Stepwise changes to a minibinder against an Rrf2 family transcriptional regulator

The target was a bacterial Rrf2 family transcriptional regulator.

Target sequence: MFTKSCDYGILATFYIANNSNEKKYVGLKEIADATSIPPHFLSKVLSILVKNKILSSTKGLNGGFKLKRNATKINMLDIIKAIDGTDIFDNCLLGLKECSDENPCLIHDHYKIIKEDFINLLSKETLQVLIEHLKNRENKN

Starting binder sequence: GPLISEKEAEKKIKRAILMFAAVLNNAIQKGDKERQKFVAKTFREVVAEILRQAGIHGEEITVESVKEMIELARTKSQRDLTLDFLLFILQ

All structures and effects described here were computed from a structural model and, though plausible, remain unverified by experiment.

The first variant combined M19A and F38A. Binder Met19, in helix 1, had packed against target Tyr111, Ile114 and Phe118, and Phe38, in helix 2, against target His110, Ile113 and Ile114. In the model, the pair appeared to impair binding severely, and the starting design remained the current lead. No reliable pose emerged, probably because two alanines left this largely nonpolar surface uncovered.

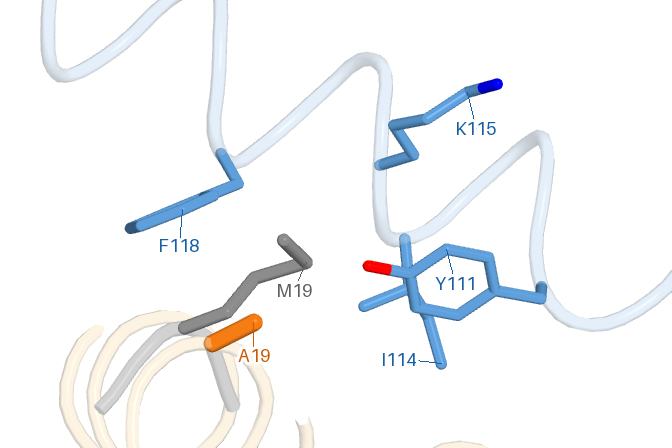
M19A near target Tyr111, Ile114 and Phe118, with the old side chain gray, the new one orange and target residues blue. Throughout, dashed lines are the polar contacts of just the one model drawn; the text counts only contacts that most of the models share.

M19I revisited that methionine, while R35W replaced a helix 2 arginine salt-bridged to target Asp117. With both changes, predicted binding was essentially untouched. Ile19 reached only target Phe118, whereas Trp35 lay against target Ile113, Ile114 and Asp117, perhaps compensating.

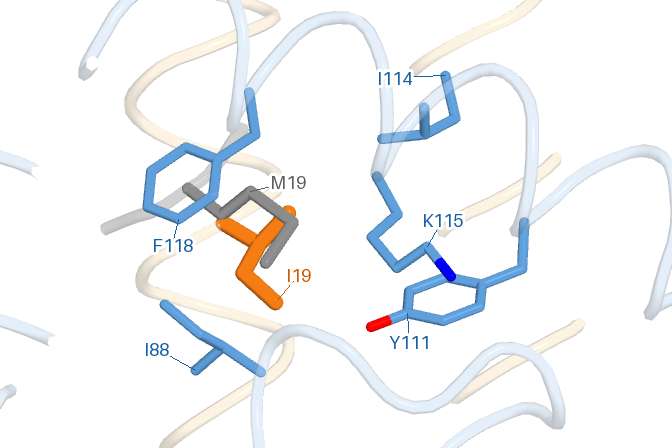
M19I near target Tyr111, Ile114 and Phe118.

R35L removed the same salt bridge, and V39W enlarged a valine resting on target Ile114. Judged against the current lead, they conferred diminished predicted binding. Leu35 made no lasting contact, while Trp39 met target His110, Ile113 and Ile114. The pose shifted and binder Phe38 lost target Ile114, suggesting crowding by the tryptophan.

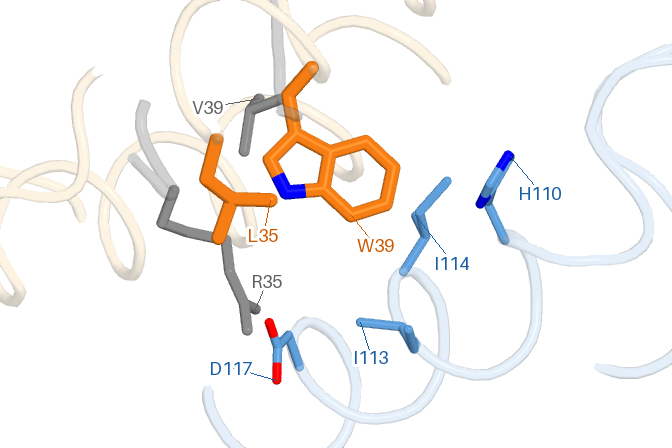
V39W and R35L near target His110, Ile113, Ile114 and Asp117.

R35A was paired with L81M, at a helix 4 leucine touching target Leu11. This variant was predicted to bind no differently. Met81 kept that contact and Ala35 had none, implying that the salt bridge was dispensable.

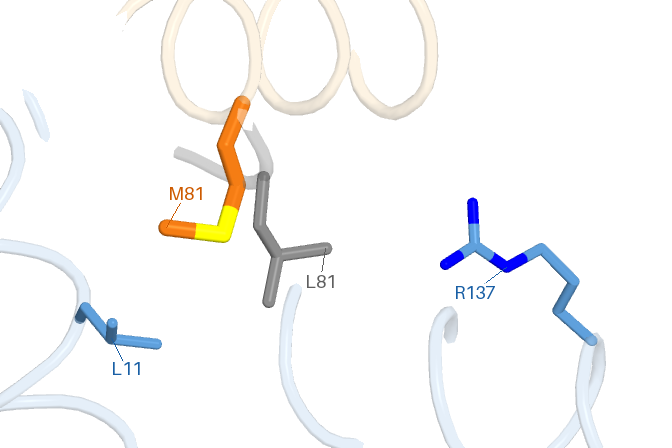
L81M near target Leu11 and Arg137.

R15K and N26T altered helix 1, where Arg15 had lain against target Phe2, Ile88 and Leu93, and Asn26 against target Leu121. Following these changes, modelled binding was effectively unaltered. Lys15 only grazed target Met1, and Thr26 target Leu121, so the original contacts probably contributed little in this pose.

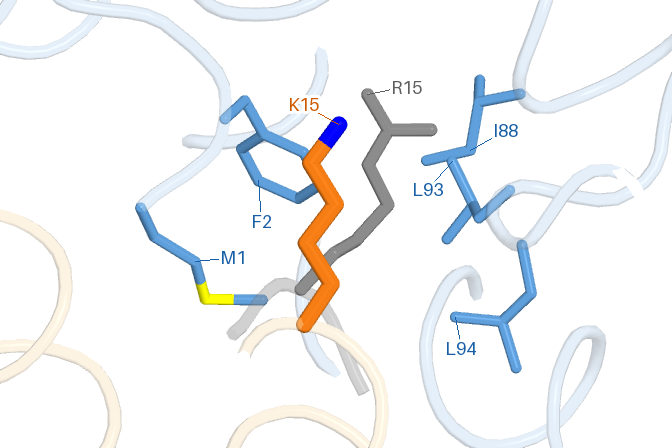
R15K near target Met1, Phe2, Ile88 and Leu93.

R35P and D84S replaced residues salt-bridged to target Asp117 and Arg137, respectively. Once they were introduced, the binder was predicted to be neither tighter nor weaker. The pose moved and neither new residue engaged the target. Such bridges may gain little when competing with water.

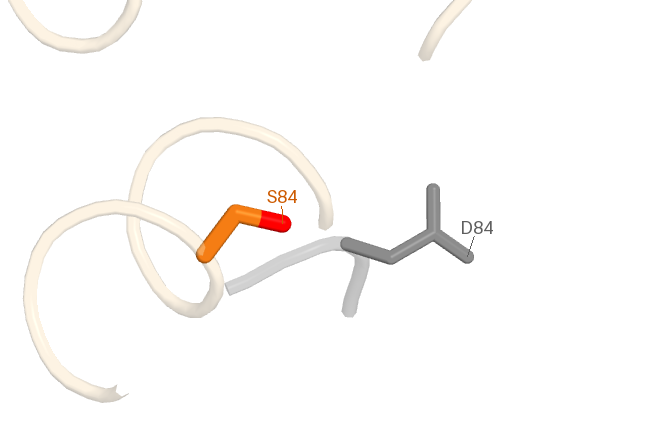
D84S, with the old binder superposed on the new pose and no target residue near enough to draw.

K12R and L18F came next, both in helix 1. Lys12 had hydrogen-bonded to the backbone of target Leu93, and Leu18 had touched target Met1 and Phe2. The pair appeared to improve modelled binding, and the variant became the current lead. Arg12 bonded to the backbone of target Leu94 and Gly95, while Phe18 added target Phe118 to the leucine's contacts. Either longer reach or aromatic packing could have helped.

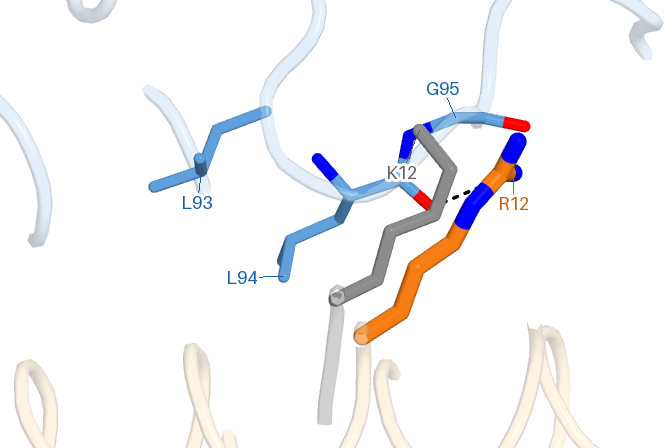
K12R near target Leu93, Leu94 and Gly95.

R12K reversed the change at that target loop, and Q78T replaced a helix 4 glutamine without a persistent contact. Predicted binding improved, making this the current lead. Lys12 bonded to the backbone of target Leu94, and Thr78 packed on target Leu121. In a shifted pose, binder Arg15 and Arg79 formed salt bridges with target Asp7 and Glu125, respectively, although Phe18 lost target Met1 and Phe118. The gain may have reflected this overall repositioning.

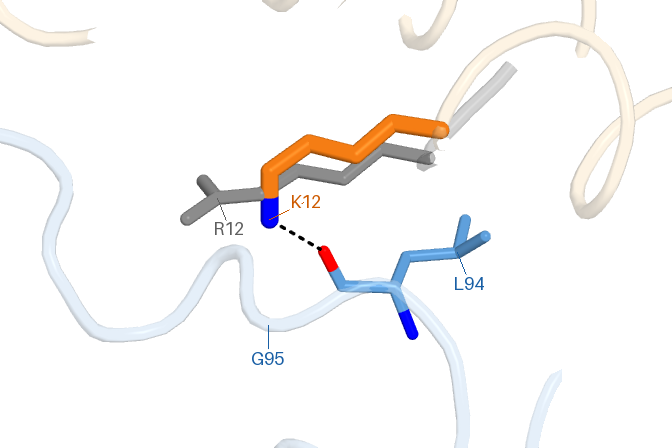
R12K near target Leu94 and Gly95, with the old binder superposed on the new pose.

R15Q removed the arginine paired with target Asp7, and E49F replaced a helix 2 glutamate touching target Ile107. Relative to the current lead, they conferred weaker predicted binding and were dropped. Gln15 bonded to the backbone of target Met1, and Phe49 touched target Leu94 and Ile107. These contacts apparently did not make up for the lost charge pair.

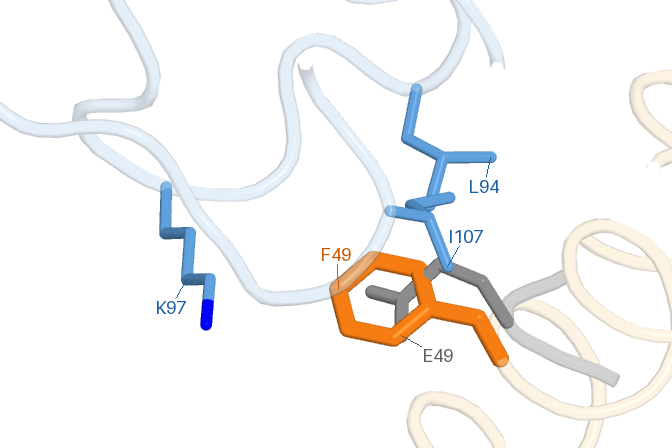
E49F near target Leu94, Lys97 and Ile107, with the old binder superposed on the new pose.

R79Q and L83F altered helix 4. Arg79 had paired with target Glu125, and Leu83 had packed against target Glu125, Val129, Leu130 and His133. This variant was predicted to bind worse. Neither replacement held a contact and the pose changed, plausibly through loss of the charge, a poorly fitting ring, or both.

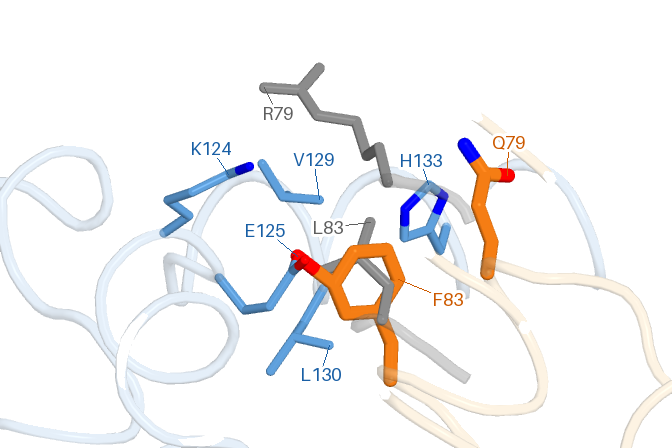
L83F and R79Q near target Glu125, Val129, Leu130 and His133.

R52S shortened a helix 2 arginine that brushed target Ser100, and I89P replaced a helix 4 isoleucine touching target Asp7 and Ile10. Following these changes, predicted binding was enhanced, and the variant became the current lead. Ser52 made no stable contact, while Pro89 met target Asp7 and Leu11. Binder Arg79 gained target Val129 and Leu130, but Thr82 lost contacts. Proline may have reshaped the helix end, although its effect was not isolated.

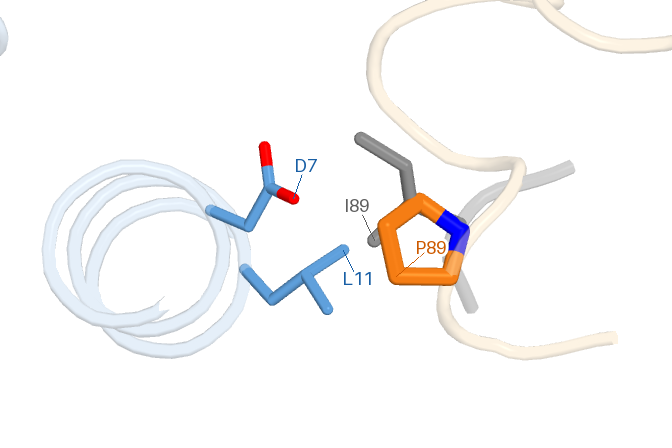
I89P near target Asp7 and Leu11, with the old binder superposed on the new pose.

R15A and E49K replaced residues then salt-bridged to target Asp7 and Lys97, respectively; Glu49 also touched target Leu96 and Ile107. Once they were introduced, the design became a weaker binder in the model. Ala15 touched only target Met1, and Lys49 only target Ile107. Both bridges vanished, and like charges near target Lys97 may have added a penalty.

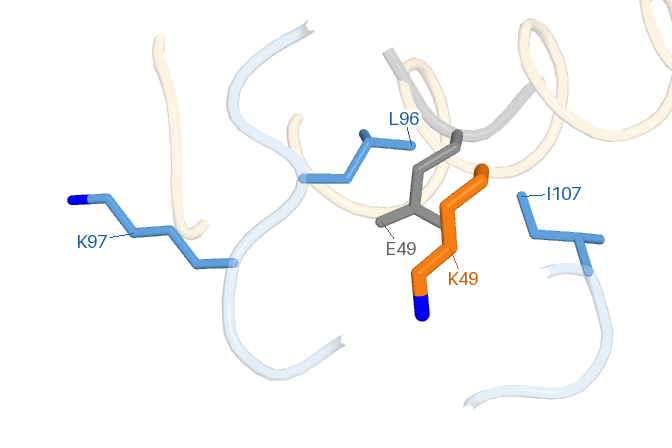
E49K near target Leu96, Lys97 and Ile107.

R35Y again replaced the partner of target Asp117, while L83I altered a leucine now contacting target Phe14, Leu130, His133 and Leu134. The pair appeared to impair computed binding. Tyr35 hydrogen-bonded to target Asp117 and packed nearby, but Ile83 retained only target His133. Since position 35 had tolerated several replacements, isoleucine's branching near the backbone was the likelier cause.

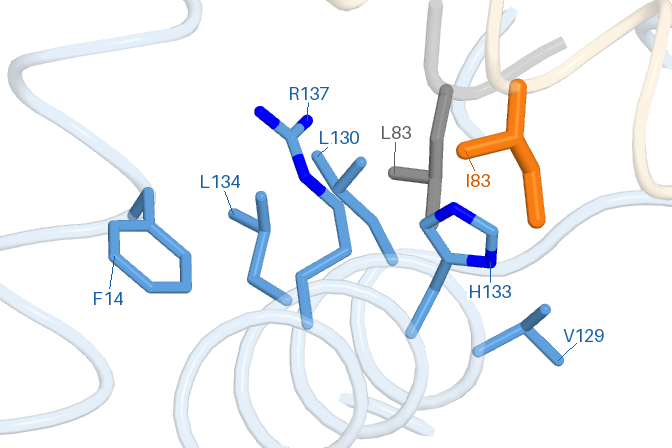
L83I near target Phe14, Leu130, His133 and Leu134.

E45D shortened a helix 2 glutamate that touched target Ile107 and hydrogen-bonded to target His110. L86K replaced a helix 4 leucine packed against target Ile10 and Leu122. With both changes, predicted binding was severely compromised. Asp45 scarcely reached target Ile107, Lys86 held no contact, and the pose shifted, breaking the bridges to target Asp7 and Glu125. A charge probably suited the nonpolar site poorly, though the shorter acid may have contributed.

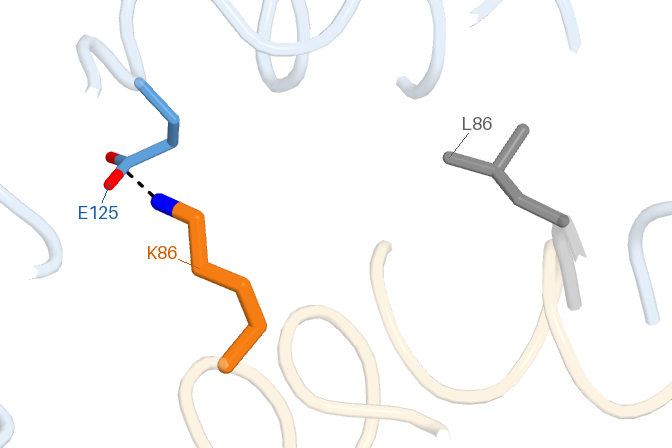
L86K near target Glu125, with the old binder superposed on the new pose.

F38M replaced the ring lying on target His110, Ile113 and Ile114, and E49M the glutamate paired with target Lys97. Judged against the current lead, they conferred no appreciable change in predicted binding and were not kept. Met38 retained target Ile113, and Met49 packed on target Leu106 and Ile107, perhaps offsetting the lost bridge.

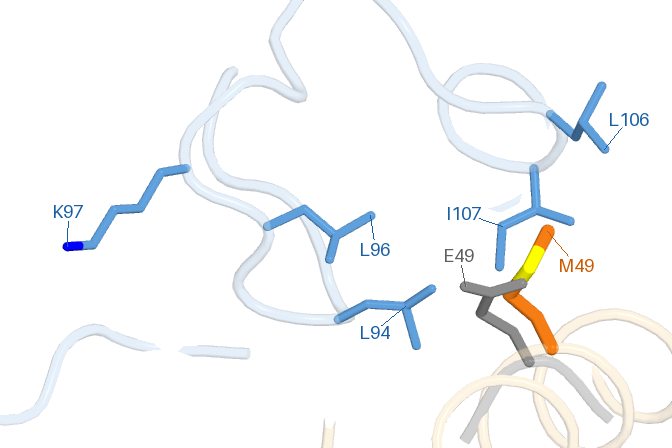
E49M near target Lys97, Leu106 and Ile107.

V39T and P89T replaced residues touching target Ile114, and target Asp7 and Leu11, respectively. This variant was predicted to bind worse. Thr39 kept its contact, while Thr89 lost target Leu11. A hydroxyl against a nonpolar surface, or loss of proline's rigidity, could have been responsible.

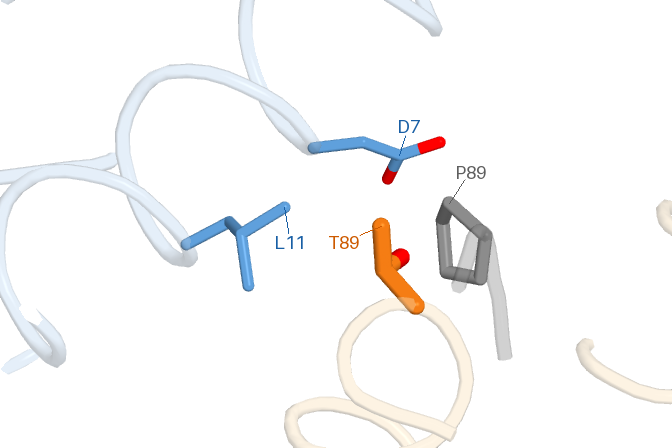
P89T near target Asp7 and Leu11.

The best design overall carried L18F, R52S, Q78T and I89P, with Lys12 restored. It had a confidently modelled interface and was predicted to bind far better than the starting design.

Final binder sequence: GPLISEKEAEKKIKRAIFMFAAVLNNAIQKGDKERQKFVAKTFREVVAEILSQAGIHGEEITVESVKEMIELARTKSTRDLTLDFLLFPLQ

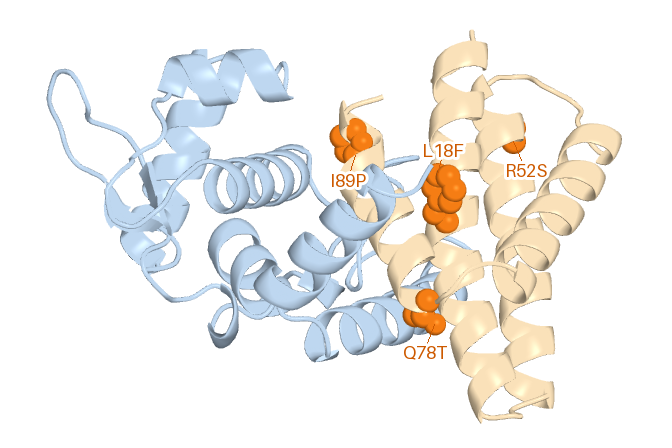
The final complex, with the target pale blue, the binder pale orange and side chains differing from the start as orange spheres.

The predictions favored nonpolar coverage of two target surfaces. Binder Met19, Phe20, Val23, Phe38 and Val39 covered the region around target Tyr111, Ile114 and Phe118, where Ile19 or Met38 was tolerated but paired alanines were not. Binder Leu83, Leu86 and Leu87 covered target Ile10, Phe14, Leu122, Leu130 and Leu134, with Thr78 and Pro89 on either side. Around these, the model favored binder Arg15 opposite target Asp7, Arg79 opposite target Glu125, and Glu45 within reach of target His110, whereas the salt bridges from binder positions 35 and 84 seemed optional. Changes to avoid, with the caveat that each was tested alongside another, were tryptophan or threonine at binder position 39, phenylalanine or isoleucine at 83, and lysine at 49 or 86.